The starting design is a 63-residue minibinder of two helices, rich in charged residues, for which the model finds no reliable placement on the target. That target is the ascorbate-specific PTS system EIIA component from Bacilli.

Target sequence: MLSNLLNEKTVRIADGKKLDWKTSIKEASKPLLEDGTILNGYVSSMIDVVEKEGPYINIGPGIALAHAQPNGFVNRVGMALLKTKDSIALTSKDHMINIWFVLAAVDSNSHLESIKELTKLLTDPNNVEKLLSANSVCDLLNVIKNVDLNFAVKRKEDKK

Starting design: QEKKKRRREEDKERKKHFFKAIPRILAEELRRDEGENSEEVREKIKELMEFLEEMFVEFMSRQ

Backbone model:
């Protein structure tokens, strides 16, 4: 369930006024650093991916998904979401971001399962619009909870 | 009519964006997990791509 990964501990808002894209990834990673899910080396690895390969982590308008190989820096599966009120350029103005996901997984299976949960959220344009317009952590958490509820209702309708 | 057409074009662009980004992420996973569980990982990637396509078809049909 998406709300097991994205909850009141891992979903945060910042204004973004003193952030650039590197410090946005670090800021988004803080809940996972604080609870020991990841080590600082993972944050450096995610930044290195962008520097070496370009802004491919821009996975939708206004949305970035930061991830890297665990390389001993990931202790368990985790996800975090930082919404920045100000748009931040991911390397250039062609990639303006307001929603920063961090994804940490220890192996390929948990990584792919976490991506599947995230795509349940992001493939519905109504959810994306709600995330981009949200003004509070409560608003963000409600969008996340509604994803889990909608998939539970859909399974019941499919059985009928 | 013009508002519905613009909304539909925006949704098509959103789908294109996700369909470019997700396969690239998944290909990096296959390259990094080289030689271990690669068949299982390929199957999960295929399932995820099918799931993504089904979700976009479902949402496009609601418009």
């Amino acid at each position: 369930m998406l709300s097991n990964l994205l909850n009141e501990k891992t979903v945060r808002i910042a204004d973004g006024k003193k952030l650039d894209w590197k410090t946005s990834i670090k800021e988004a990673s803080k809940p996972l650093l604080e609870d020991g899910t990841i080590l600082n080396g993972y944050v450096s690895s995610m930044i290195d991916v962008v520097e070496k390969e370009g802004p491919y982590i821009n996975i939708g308008p206004g949305i970035a998904l930061a991830h890297a190989q665990p390389n001993g820096f990931v202790n368990r599966v985790g996800m975090a979401l930082l919404k920045t009120k100000d748009s931040i350029a991911l390397t250039s103005k062609d990639h303006m971001i307001n929603i920063w996901f961090v994804l940490a997984a220890v192996d390929s299976n948990s990584h792919l399962e976490s991506i599947k949960e995230l795509t349940k959220l992001l493939t519905d344009p109504n959810n994306v619009e709600k995330l981009l317009s949200a003004n509070s952590v409560c608003d963000l958490l409600n969008v996340i909870k509604n994803v889990d509820l909608n998939f539970a209702v859909k399974r019941k309708e499919d059985k009928k | 009519q013009e508002k519905k057409k613009r909304r539909r074009e925006e949704d098509k662009e959103r789908k294109k964006h996700f369909f470019k980004a997700i396969p690239r992420i998944l290909a990096e996973e296959l390259r990094r997990d080289e030689g271990e569980n690669s068949e299982e990982v390929r199957e999960k990637i295929k399932e995820l791509m099918e799931f993504l396509e089904e979700m976009f078809v479902e949402f496009m049909s609601r418009q």

All structures and outcomes here are computed predictions, unverified by experiment. Each variant is compared with its parent, the best design up to that point.

## Variant 1

E28S+F56R is predicted to be neutral, and the starting design remains the parent. Neither S28 in the binder's first helix nor R56 in its second keeps a consistent contact with the target.

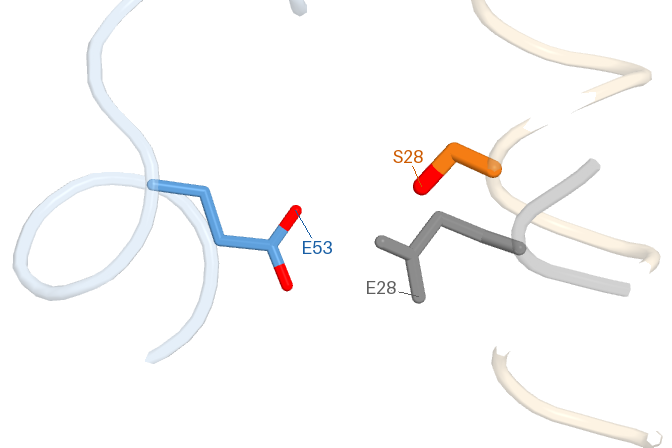
E28S near target E53, with the old side chain in gray, the new one in orange and the target in blue. Throughout, dashed lines are the polar contacts of just the one model drawn; some don't hold up in repeat predictions, and the text doesn't count them.

## Variant 2

E29M, in the first helix, is also predicted to be neutral and is not kept. The binder lacks a dependable pose with either residue, so there are no contacts to interpret.

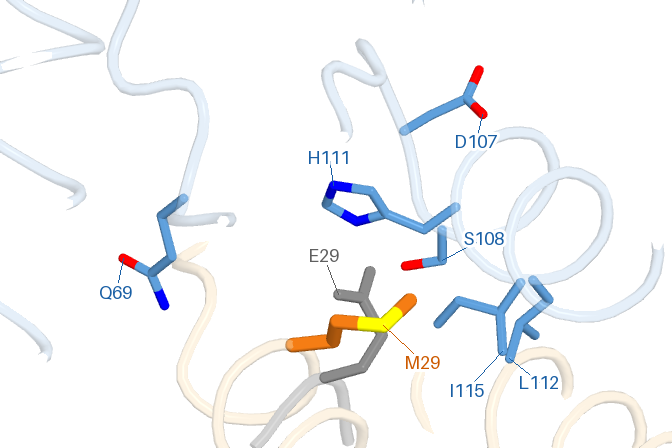
E29M with target S108, H111, L112 and I115.

## Variant 3

Q1M+M55R is a better predicted binder and becomes the parent. The design now docks, with R55 in the second helix packing and hydrogen bonding against target T123, despite the like charge of target K154 nearby. Terminal M1 makes no lasting contact, which points to R55, though neither mutation is tested alone.

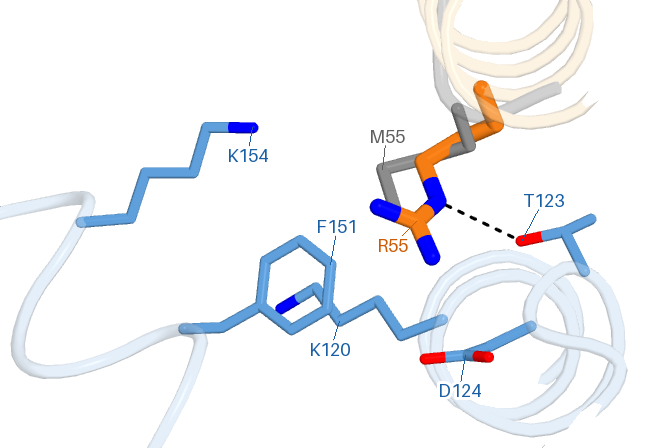
M55R with target T123, F151 and K154.

## Variant 4

E29H+K44Y is predicted to be deleterious and is dropped. In the parent, E29 hydrogen bonds to target S108 and H111, while K44 in the second helix lies against target N109 and L112 and pairs with E113. The variant has no reliable pose, perhaps because the rings cannot reproduce these polar interactions.

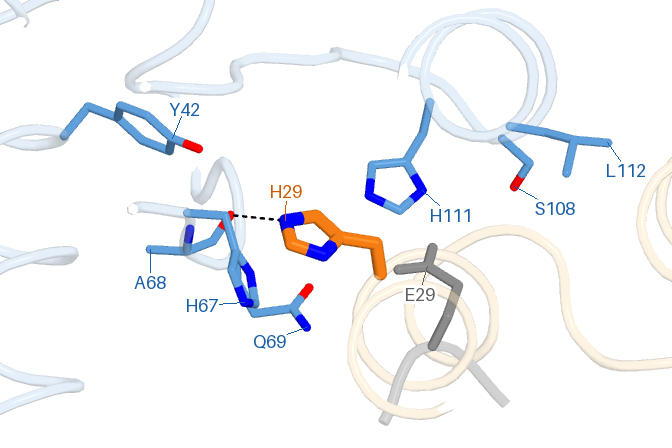
E29H with target H67, S108, H111 and L112.

## Variant 5

R7K+E28K is predicted to stabilize the complex, and both mutations are carried forward. Binder E28 sits close to the like-charged target E53, and K28 turns that repulsion into a salt bridge. Binder I25 also gains packing on target H67. Position 7 makes no steady contact either way, so the charge reversal is the likelier cause.

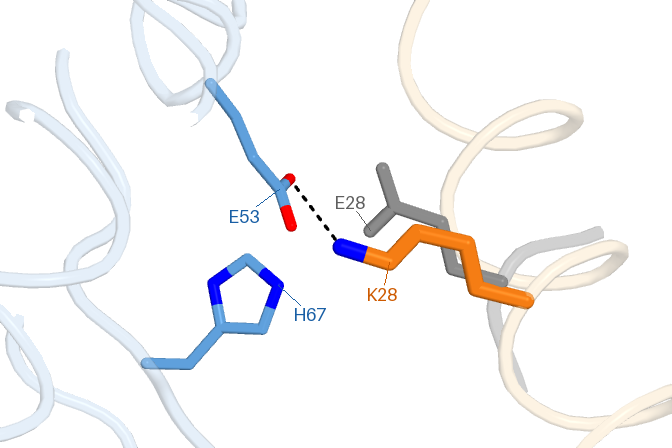
E28K with target E53 and H67.

## Variant 6

H17M+L52S is a much poorer predicted binder and is discarded. The parent's H17 rests on the target loop N58–G60 and hydrogen bonds to the N58 backbone, while L52 only grazes target T119 and T123. The defined pose disappears. Losing the ring could matter, as could losing a leucine that may support the binder's fold.

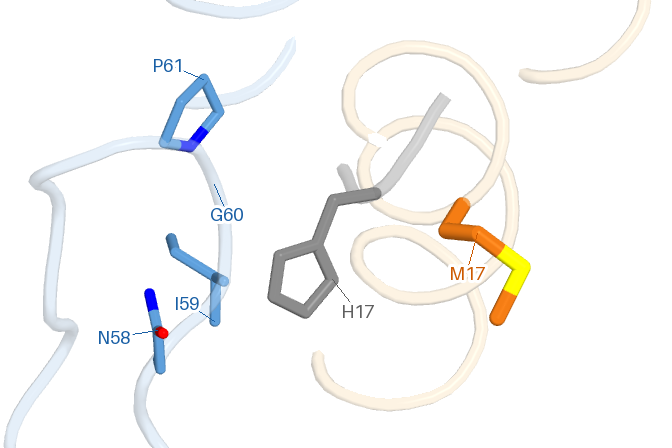
H17M laid onto the parent's pose, with target N58, I59, G60 and P61.

## Variant 7

K15M alone is predicted to be beneficial and joins the parent. In the first helix, K15 lies against target P125, whereas M15 packs on T123. Nearby, binder K7 gains a salt bridge to target E129, D11 meets P125 and R14 meets V128. An uncharged, flexible side chain probably lets this end of the helix settle more closely.

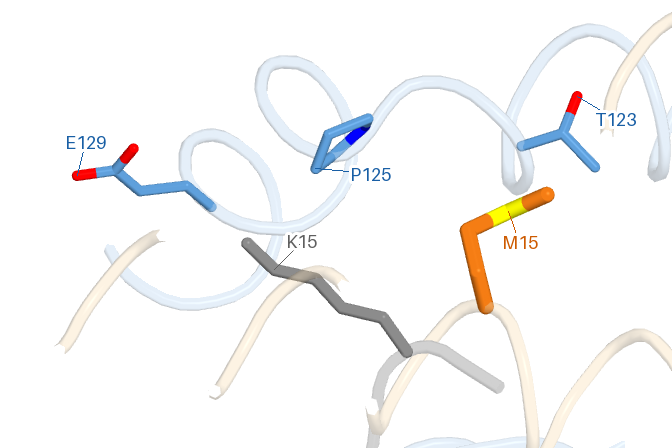
K15M with target T123, P125 and E129.

## Variant 8

H17F+E40R leaves predicted binding about the same, so the parent stands. F17 covers the same target loop, N58–P61, without histidine's backbone hydrogen bond, and R40 gives up E40's hydrogen bond to target N109. Binder R24 gains one to the target Y56 backbone, which may compensate. A ring seems able to serve at 17 through packing alone.

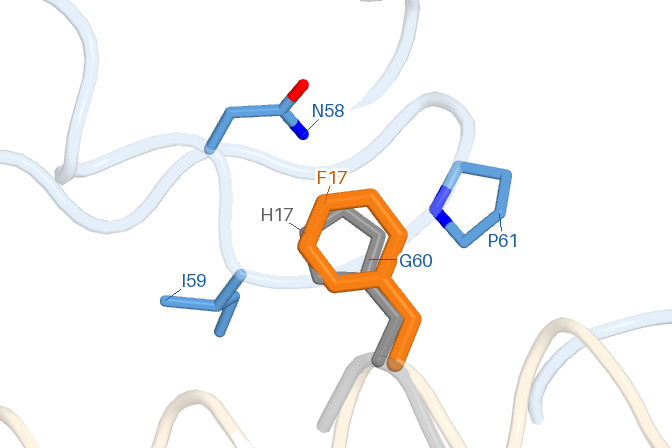
H17F with target N58, I59, G60 and P61.

## Variant 9

L26K+E58Q is predicted to destabilize the complex severely and is rejected. Binder L26 lightly contacts target L112 and I115, and E58 in the second helix forms a salt bridge with target K154. No reliable pose survives. Placing a charge beside a hydrophobic patch and removing an ion pair are both plausible causes.

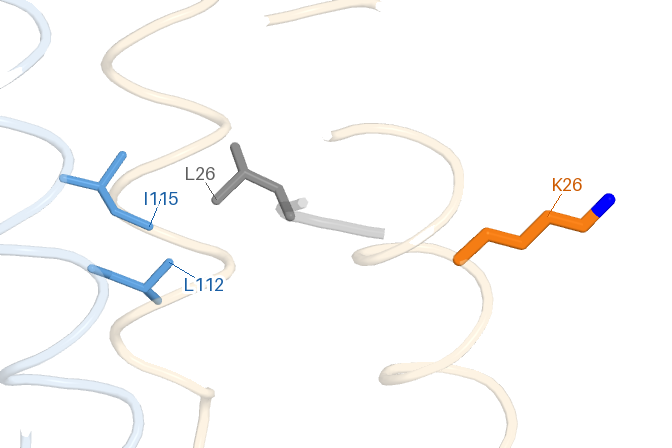
L26K laid onto the parent's pose, with target L112 and I115.

## Variant 10

A21G+R55L gives a better predicted binder, which becomes the parent. L55 loses arginine's hydrogen bond to target T123, but keeps the packing on F151 and puts no positive charge beside K154. G21 only brushes target I59, where alanine packed. Binder F18 gains contact with target G60 and P61, while H17 lets go of N58 and I59. Relief of repulsion may help, but the two mutations are not separated.

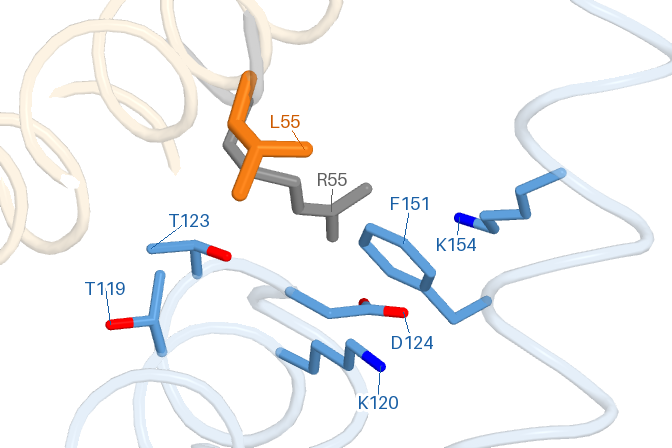
R55L with target T123, F151 and K154.

## Variant 11

I22R+E29L is predicted to be strongly deleterious and is not retained. Binder I22 sits loosely among target I59, I115, T119 and T123, and E29 hydrogen bonds to H111. The variant no longer docks reliably. The largely nonpolar site at 22 probably suits arginine poorly, and leucine cannot make the bond at 29.

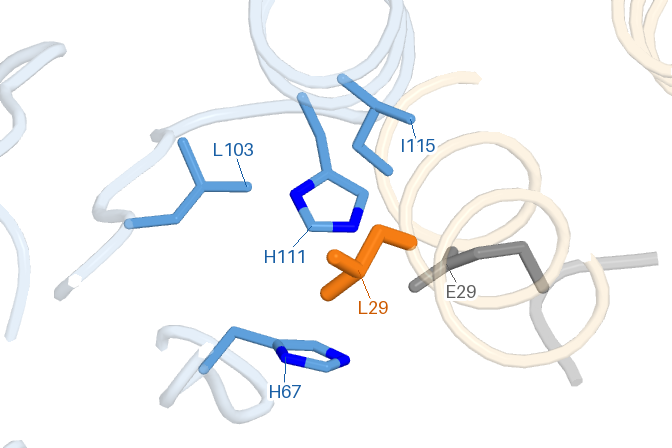
E29L laid onto the parent's pose, with target H67, L103, H111 and I115.

## Variant 12

R14I is predicted to be neutral, and the parent keeps arginine. Binder R14 packs on target P61 and V128, while the shorter I14 reaches only P61. Small gains elsewhere, such as binder I22 against target T119, may offset the loss.

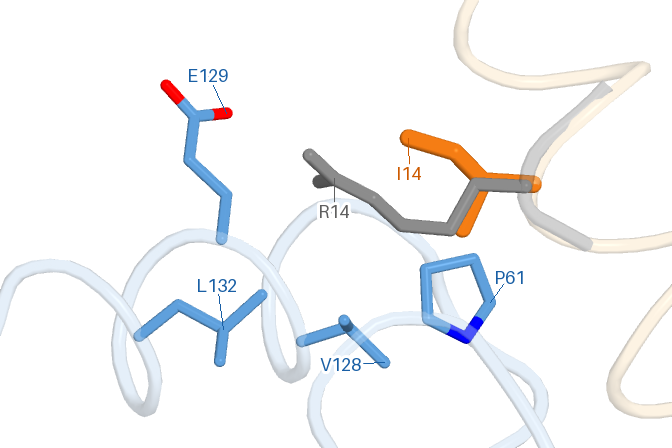
R14I with target P61, V128 and E129.

## Variant 13

K44N is a poorer predicted binder and is set aside. Here binder K44 merely skims target N109 and L112, and N44 adds a hydrogen bond to N109. The contacts do not explain the decline, though asparagine's weaker preference for helices might.

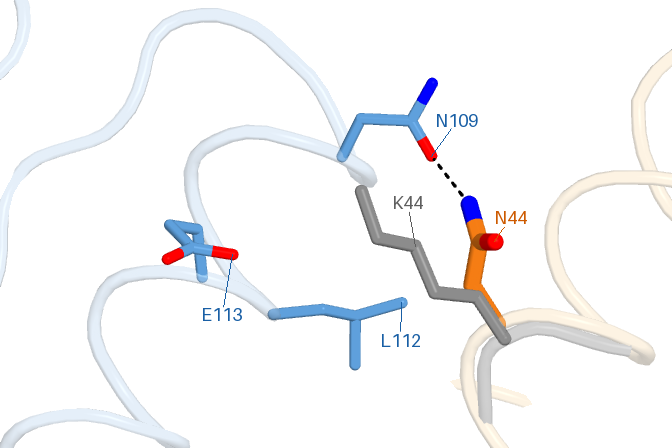
K44N with target N109, L112 and E113.

## Variant 14

With M15I the complex is predicted to be greatly destabilized, so methionine stays. Binder M15 now spans target T123, D124, P125 and V128, whereas I15 reaches only T123. Binder R14 and F19 also lose packing. Hydrophobicity alone is evidently not enough, and the site seems to need methionine's unbranched reach.

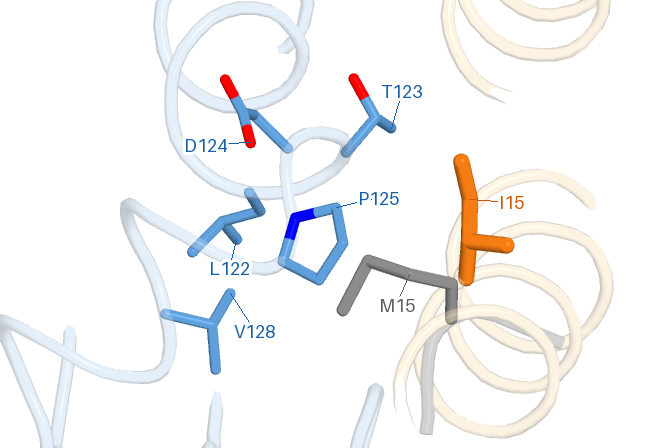
M15I with target T123, D124, P125 and V128.

## Variant 15

E10R is predicted to be beneficial and is adopted. Neither residue at this first-helix position steadily touches the target, but binder R14 replaces K7 as the salt-bridge partner of target E129, and D11 no longer sits near that acid. The effect is probably indirect, through a rearrangement of neighboring charges.

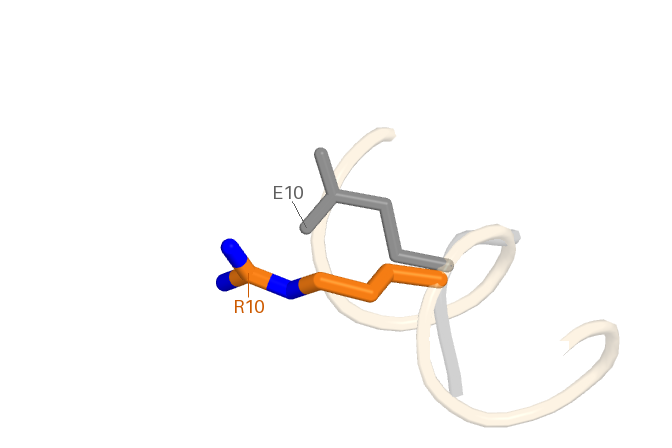
E10R, with no target residue close enough to be drawn.

## Variant 16

F18V is predicted to stabilize the complex and is carried forward. Binder F18 contacts target I59, G60, P61, I63, L122 and V128, while V18 touches only L122 and T123. However, binder H17 regains its hydrogen bond to the target N58 backbone and packs on G60, and I22 packs on I59. The smaller residue may let its neighbors seat better.

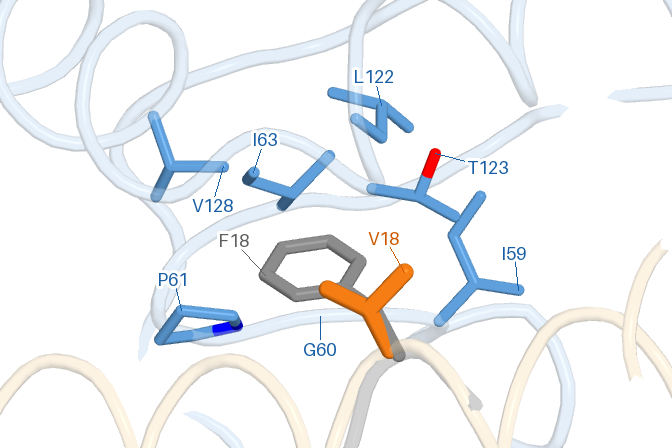
F18V with target I59, G60, P61, L122 and T123.

## Variant 17

L52N+F59I is a far poorer predicted binder and is not kept. N52 still touches target T119, but binder residue 59 shifts from target P125 to T123 and D124. Across the interface, binder M15 loses target D124 and V128, and H17 loses its backbone hydrogen bond. The second-helix mutations appear to unseat the first helix, though their shares are unknown.

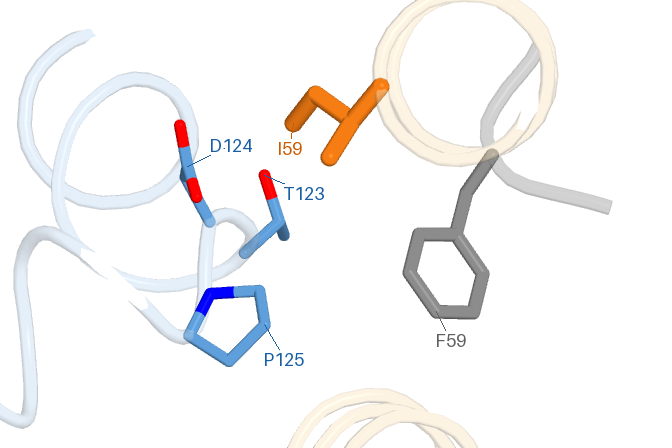
F59I with target T123, D124 and P125, the parent laid onto the variant's pose.

## The best design

Variant 16 is the best overall, with a confidently modelled interface and far better predicted binding than the start. It carries Q1M+R7K+E10R+K15M+F18V+A21G+E28K+M55L.

Final design: MEKKKRKRERDKERMKHVFKGIPRILAKELRRDEGENSEEVREKIKELMEFLEELFVEFMSRQ

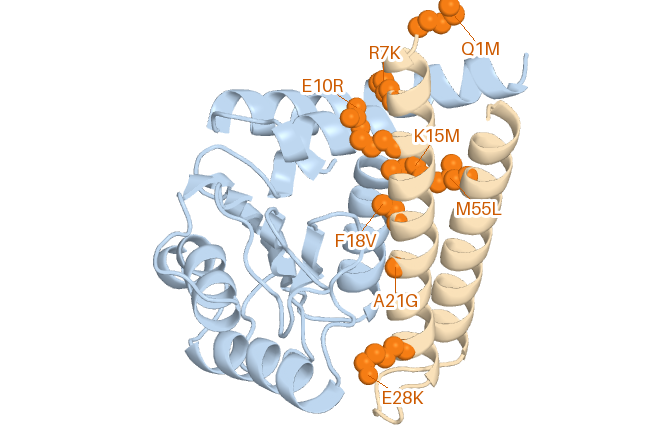
The final complex, with the target in pale blue, the binder in pale orange and the side chains that differ from the start as orange spheres.

## What the target wants

The predictions favor a nonpolar center laid along the target's helical face from L112 to V128. Binder M15, V18, F19, I22 and L26 supply it from the first helix, and I45, L48, F51, L52, L55 and F59 from the second. Single mutations support a long, flexible methionine at 15 and valine over phenylalanine at 18. The target's loops are covered by a ring at binder 17, against G60 and P61, and by I25, against Y56, I59 and H67.

At the rim, the predictions favor complementary charges: binder K28 for target E53, R14 for E129 (though isoleucine is tolerated at 14), and E54 and E58 for R155. Binder E29 hydrogen bonds to target H111, lysine does better than asparagine at 44, and arginine does better than glutamate at 10.

Isoleucine at binder 15 is the clearest thing to avoid. Positive charges at 22 or 26, polar residues at 52 and loss of the acid at 58 also accompany large predicted losses, though always alongside another mutation.